A phenylalanine in an early helix of the target, a YlbF family regulator from unclassified Ignavibacteriales, sat amid the largely helical surface covered by a 94-residue minibinder.

Target sequence: MKMIDTQLQYIADDFIRSLQAIPEVIEYLNSLNKYESDEEISGLTKRYYTLSSAFQKKQYEGTLTQHEITELRELASKIQNNPLNLNLAEKQNAIKSILQECNTTISNEISMDFAKLAAQTSGFCN

Starting binder: DEDEDEKEKIKILIIKIFIGAFLRVFFGRDGGEKGEKKDEEDVEEILELMKKDEDEDKDPPKKDRKKVRELLRLLLRYLLKYMRKEAKEKEKKK

That residue, the target's Phe15, touched the binder's first and third helices. Each step mutated the best binder so far, called the parent sequence. All structures and outcomes here were predicted by computation, and none was measured.

## Step 1: F22L

Phe22, in the binder's first helix, rested against the target's Phe15, Leu19, Leu99 and Cys102. With leucine there, the design was predicted to bind worse, and the parent sequence stayed. Leu22 kept only Leu99, suggesting that in this background the smaller side chain could not span the hydrophobic patch.

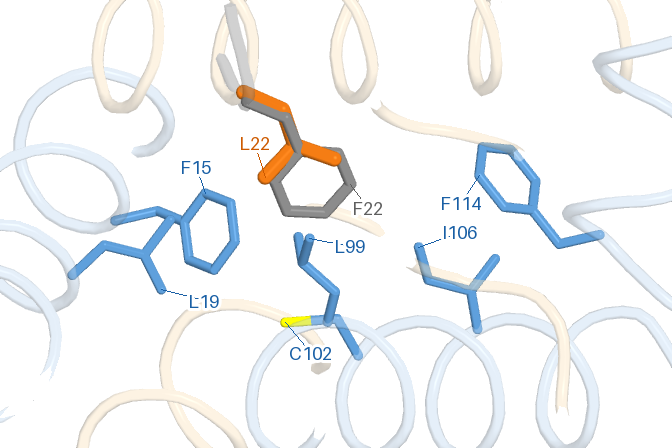
F22L near the target's Phe15, Leu19, Leu99 and Cys102, with the old side chain gray, the new one orange and target residues blue. The close-ups each come from a single predicted structure, whose polar contacts are dashed; the text follows the consensus of the predictions, so the two can differ.

## Step 2: E45F+L49G+L80R

In the binder's second helix, Glu45 hydrogen-bonded to the target's Gln92, and Leu49 touched Gln92 and Leu99. The third helix's Leu80 had no stable partner. Predicted affinity increased, and all three mutations were carried forward. Phe45 lay against the target's Gln92 and Ile95, Arg80 formed a salt bridge with Glu109, and Gly49 only grazed the surface. The added nonpolar contact and charge pairing may have outweighed the lost leucine, though neither was tested alone.

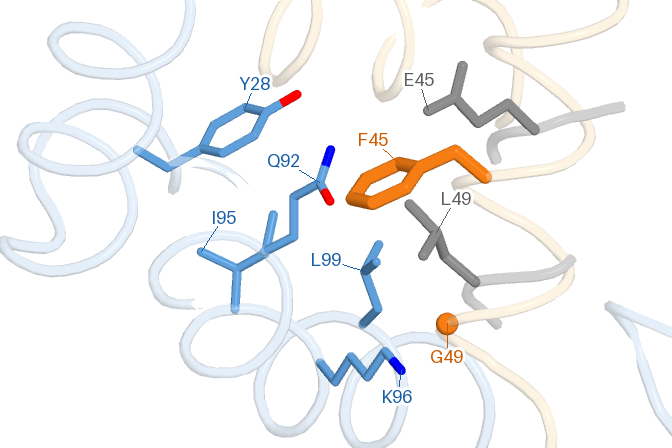
L49G and E45F with the target's Tyr28, Gln92, Ile95, Lys96 and Leu99.

## Step 3: R24Y+F27L+P61L

The binder's Arg24, in the first helix, leaned on the target's Ile16. Of the two loop residues, Phe27 brushed the target's Tyr28 and Leu32, while Pro61 made no lasting contact. The variant ranked far worse and was dropped. No reliable complex was predicted, so the damage could not be traced to any one mutation.

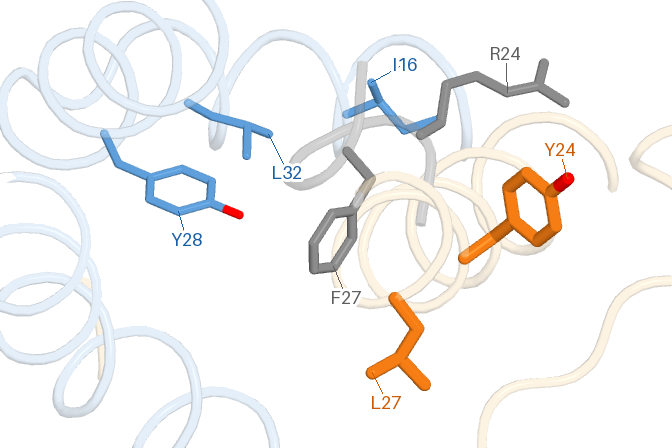
R24Y and F27L overlaid on the parent sequence's pose, with the target's Ile16, Tyr28 and Leu32.

## Step 4: F18L+L72A+Y82F

Phe18, in the binder's first helix, touched the target's Phe15, Ile106 and Phe114. From the third helix, Leu72 met the target's Phe15, Cys102, Thr105 and Ile106, while Tyr82 touched Ile4 and hydrogen-bonded to the Met3 backbone. Predicted affinity was far lower, leaving the parent sequence in place.

Ala72 reached only the target's Phe15, Leu18 lost that ring, and Phe82 had no hydroxyl for Met3. The binder's Tyr78 also lost its hydrogen bond to the target's Asp5. Thinner central packing plausibly contributed, alongside these polar losses.

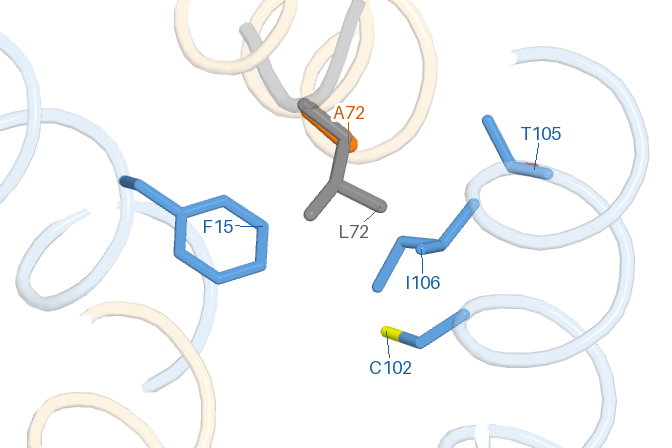
L72A with the target's Phe15, Cys102, Thr105 and Ile106.

## Step 5: F18I+G28P+K52S

The binder's Phe18 still lay among the target's Phe15, Ile106 and Phe114, whereas Gly28 and Lys52 were loop residues without regular partners. This combination scored above the parent sequence and replaced it. Ile18 retained just the target's Phe114, but Pro28 met Leu29, and Ser52 made a backbone hydrogen bond to Gln100. Better-seated loops could explain the gain, with proline restricting backbone motion. An aromatic ring at binder position 18 was apparently dispensable.

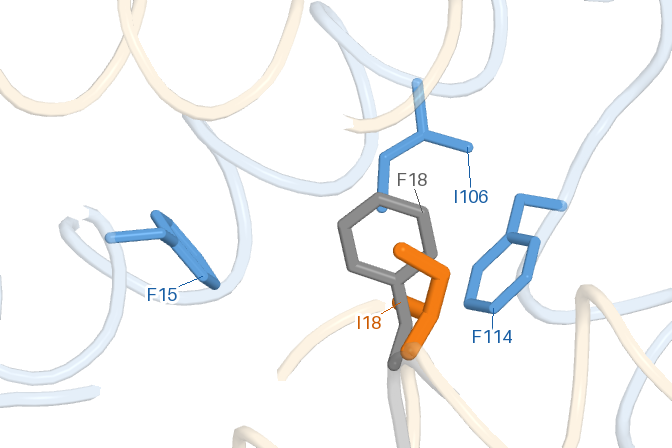
F18I with the target's Phe15, Ile106 and Phe114.

## Step 6: E48S+R65K+Y78W

Glu48, in the binder's second helix, had no fixed target contact. The loop residue Arg65 formed salt bridges with the target's Glu24 and Glu101, hydrogen-bonded to Ser97 and touched Ile98. In the third helix, Tyr78 hydrogen-bonded to the target's Asp5 and lay along Gln7, Leu8 and Ile11. Predicted affinity decreased, and the mutations were discarded.

Ser48 remained unengaged, Lys65 merely skimmed the target's Ser97 and Ile98, and Trp78 kept only Gln7 and Ile11. Lysine preserves charge but lacks arginine's broad hydrogen-bonding group, and tryptophan lacks tyrosine's hydroxyl, so either loss could have mattered.

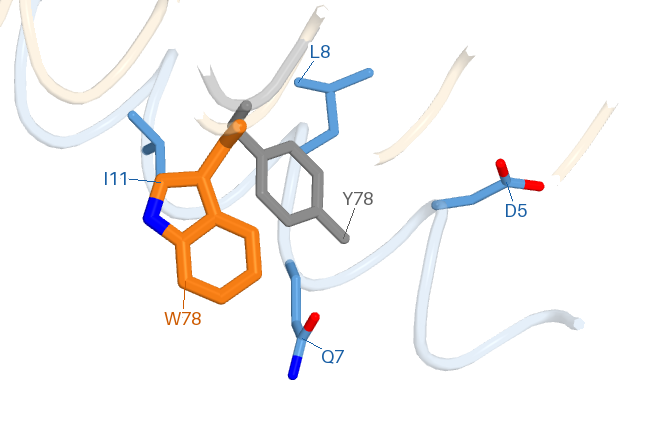
Y78W with the target's Asp5, Gln7, Leu8 and Ile11.

## Step 7: E40I+M50S+L74I

In the binder's second helix, Glu40 had no steady partner, while Met50 stretched among the target's Leu99, Asn103, Phe114 and Ala115. The third helix's Leu74 touched the target's Ile11. The design was predicted to bind far worse and was set aside. It gave no trustworthy pose. A short, polar serine would probably leave methionine's mostly hydrophobic niche empty, although the other mutations may share the blame.

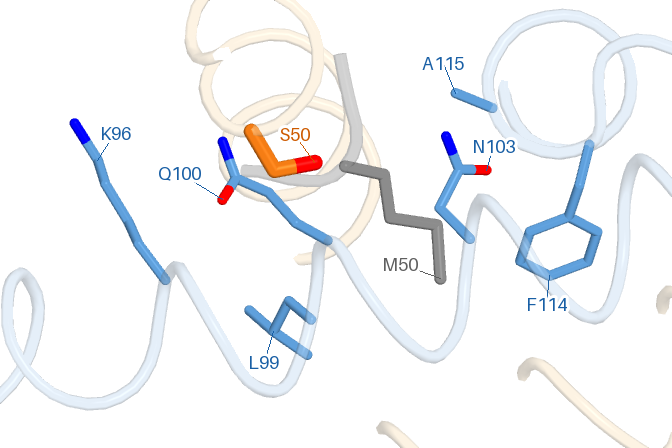
M50S with the target's Leu99, Asn103, Phe114 and Ala115.

## Step 8: F22L

The mutation from step 1 recurred in the current parent sequence, where Phe22 again touched the target's Phe15, Leu19, Leu99 and Cys102. Predicted affinity was about the same, and phenylalanine stayed. This time Leu22 held both Phe15 and Leu99, and the binder's Ile18 gained the target's Ile106. The cost of leucine therefore seemed to depend on the surrounding packing.

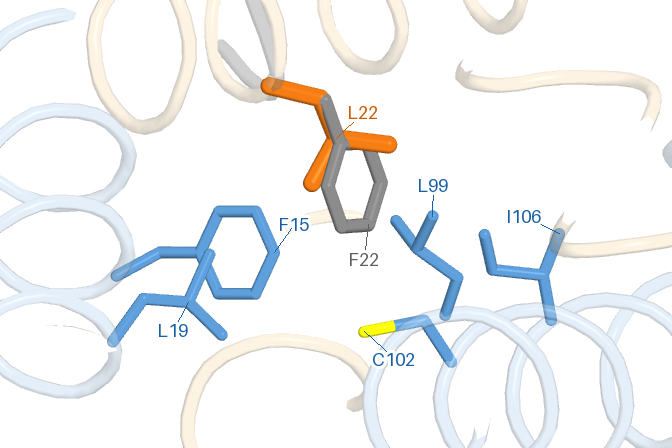
F22L with the target's Phe15, Leu19, Leu99, Cys102 and Ile106.

## Step 9: I12M+F22N+D55N

In the binder's first helix, Ile12 lightly touched the target's Thr121, and Phe22 occupied its patch between Phe15 and Leu99. The loop residue Asp55 grazed the target's Gln100. The result scored far below the parent sequence, which was kept. Its placement on the target was uncertain. Burying asparagine's polar amide where leucine had been tolerated was the likeliest problem, though this was not isolated.

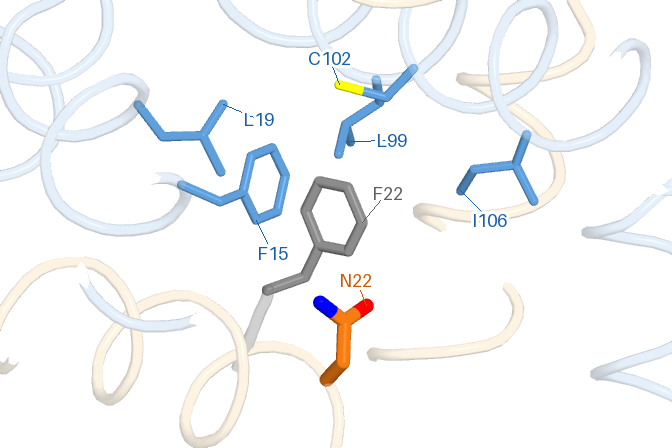
F22N overlaid on the parent sequence's pose, with the target's Phe15, Leu19, Leu99 and Cys102.

## Step 10: P28L+K62A+L72M

In the binder's loops, Pro28 touched the target's Leu29 and Lys62 brushed Glu101. The third helix's Leu72 sat against the target's Phe15, Cys102, Thr105 and Ile106. Predicted affinity decreased sharply, and nothing was retained.

Met72 kept leucine's partners and Ala62 still brushed Glu101, but Leu28 lost the target's Leu29. Along the third helix, the binder's Leu74 lost Ile11, and its Tyr78 and Tyr82 lost contacts with Asp5. A looser loop or shifted helix may have contributed, but the contacts did not fully explain so large a drop.

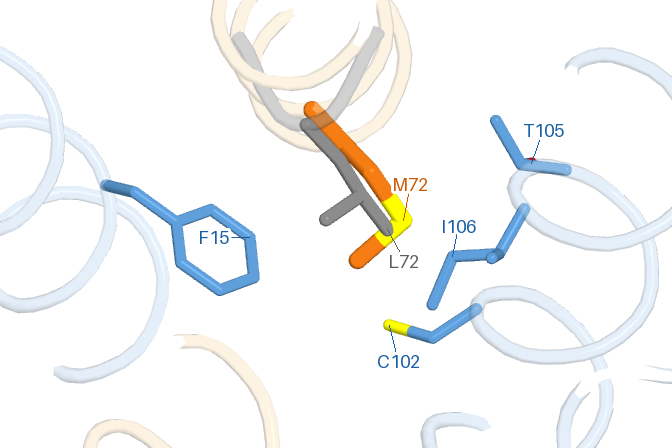
L72M with the target's Phe15, Cys102, Thr105 and Ile106.

## Step 11: I12V+F26A+V43N

Phe26, ending the binder's first helix, nestled among the target's Val25, Tyr28, Ile95 and Leu99, with a backbone hydrogen bond to Tyr28. The binder's Ile12 grazed the target's Thr121, and Val43 in the second helix had no persistent contact. The variant ranked far worse and was rejected. No dependable pose emerged. Removing the well-surrounded ring was the leading suspect, since alanine could fill little of its space.

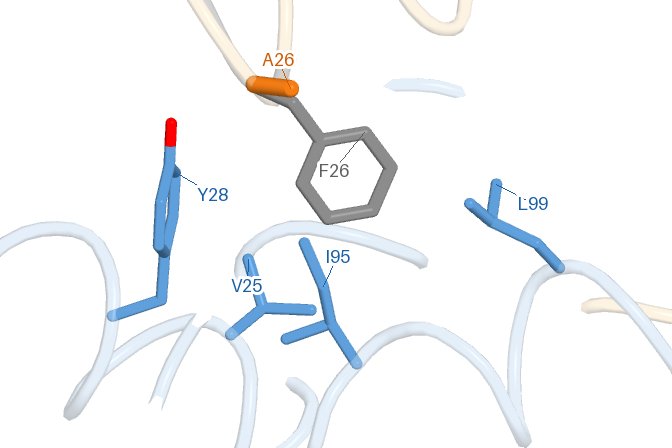
F26A with the target's Val25, Tyr28, Ile95 and Leu99.

## Step 12: I18V+V43S+L47A

The binder's Ile18 touched the target's Phe114. In the second helix, Val43 was unengaged and Leu47 covered the target's Ala118 and Ala119. Predicted affinity was lower, so the parent sequence stood. Val18 kept Phe114 and Ser43 found no partner, while Ala47 only just reached the target's Ala115 and Ala119. Such a flat, alanine-rich surface probably needs the binder to supply the bulk.

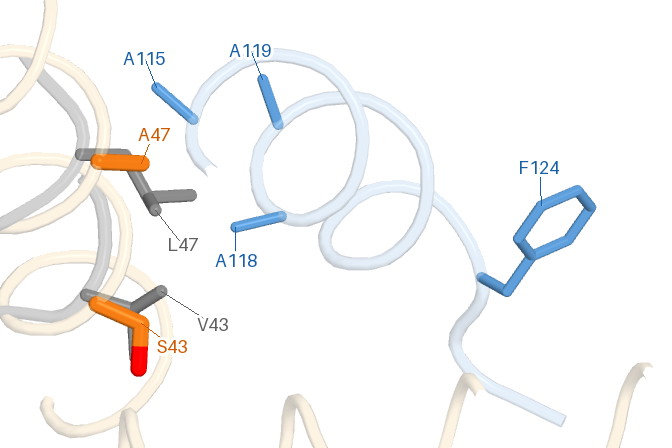
L47A and V43S with the target's Ala115, Ala118, Ala119 and Phe124.

## Step 13: F27L+E48D+Y78F

The binder's Phe27 skimmed the target's Tyr28, Glu48 had no lasting partner, and Tyr78 hydrogen-bonded to the target's Asp5. This design scored below the parent sequence and was not kept. Contacts at binder positions 27 and 48 were unchanged. Phe78 still lay along the target's Gln7, Leu8 and Ile11, and added Ile4, but could not bond to Asp5. Together with step 6, this pointed to a role for the tyrosine hydroxyl.

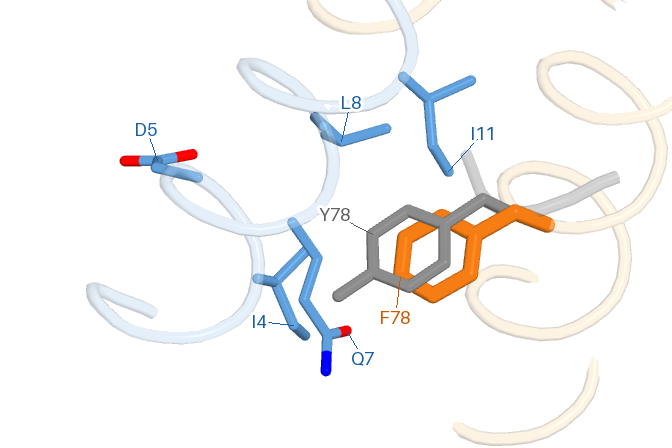
Y78F with the target's Ile4, Asp5, Gln7, Leu8 and Ile11.

## Step 14: K34L

Lys34, in the loop between the binder's first two helices, had no consistent target contact. The leucine variant was predicted to bind better and became the parent sequence. Leu34 made only glancing contact with the target's Ile4, Gln9, Ala12 and Ile16. Elsewhere, the binder's Ile19 gained the target's Phe124 and its Leu75 gained Phe15, while Arg65 lost the Glu24 salt bridge. Leucine may suit this mostly nonpolar spot better than a charge, though part of the benefit could be indirect.

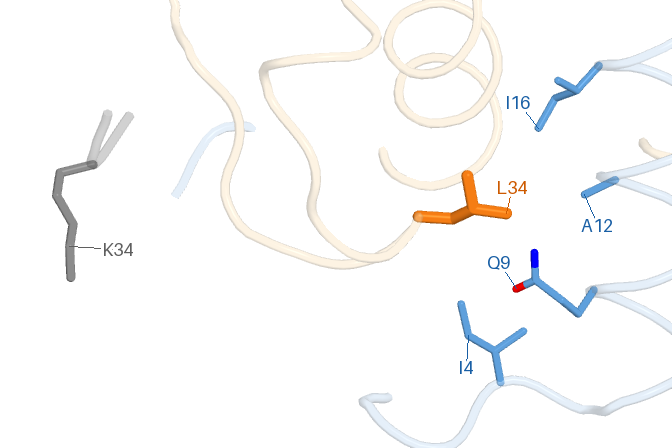
K34L with the target's Ile4, Gln9, Ala12 and Ile16, the old binder overlaid on the new pose.

## Step 15: K16G+R65T+L72P

Lys16, in the binder's first helix, rested on the target's Phe124. The binder's Arg65 touched the target's Ile98 and paired with Glu101, while Leu72 sat between Phe15 and Ile106. Predicted affinity was much lower, and the parent sequence remained. The complex could not be modelled with confidence. Proline and glycine both tend to destabilize helices, and threonine cannot form a salt bridge, so all three mutations were plausible causes.

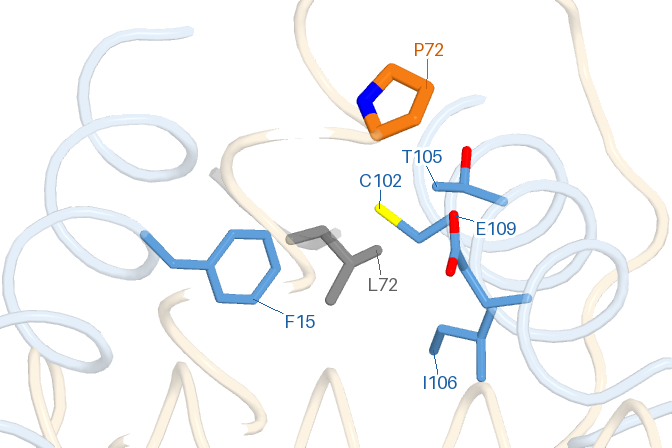
L72P overlaid on the parent sequence's pose, with the target's Phe15, Cys102, Thr105 and Ile106.

## Step 16: R24K

The binder's Arg24 formed a salt bridge with the target's Asp13 and leaned on Ile16. The lysine variant ranked about level with the parent sequence and was not adopted. Lys24 kept Ile16 but lost the salt bridge, suggesting that this charge pair contributed little.

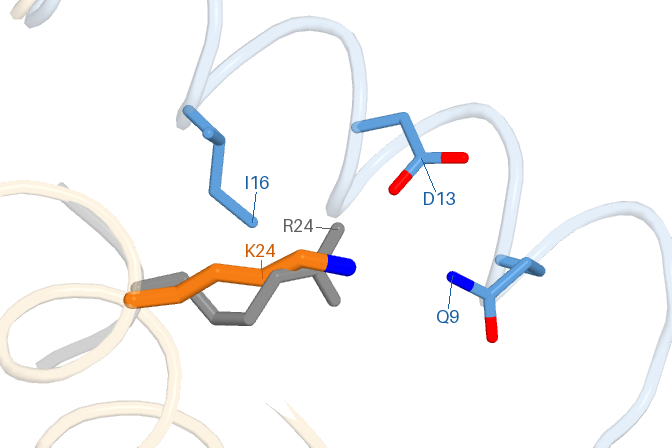
R24K with the target's Gln9, Asp13 and Ile16.

## The best design

The design from step 14 was the best overall, carrying F18I+G28P+K34L+E45F+L49G+K52S+L80R. It ranked far better than the start, and its interface was predicted with confidence.

Final binder: DEDEDEKEKIKILIIKIIIGAFLRVFFPRDGGELGEKKDEEDVEFILEGMKSDEDEDKDPPKKDRKKVRELLRLLLRYLRKYMRKEAKEKEKKK

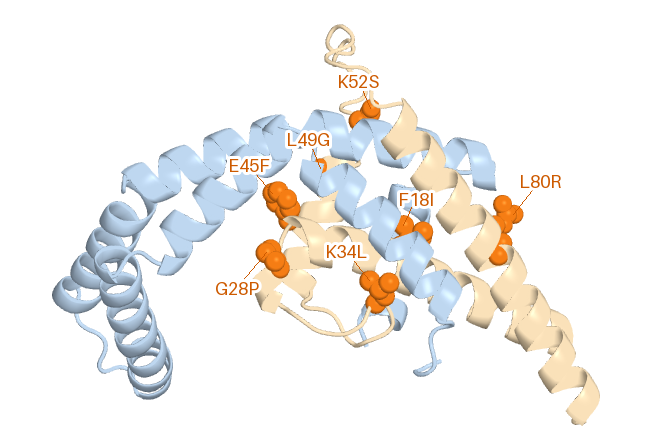
The final complex, with the target pale blue, the binder pale orange and side chains that differ from the start as orange spheres.

## What this target wants

The predictions favored broad hydrophobic coverage, although most evidence came from combined mutations. At the center, binder Phe22 and Leu72 covered the target's Phe15 and Cys102, and isoleucine sufficed at position 18 against Phe114. Binder Phe26 and Phe45 met the target's Ile95, Met50 bridged Leu99 and Phe114, and Leu47 covered Ala118 and Ala119.

Around the edge, the favored designs had tyrosine at binder position 78 for the target's Asp5, and arginines at 65 and 80 near Glu101 and Glu109. Their loops carried Pro28, Leu34 and Ser52, of which only Leu34 was shown to help alone. Position 24 accepted either arginine or lysine.

The predictions argued against small or polar side chains at binder positions 22, 26, 47, 50 and 72, against losing the Tyr78 hydroxyl, and against proline in the middle of an interface helix.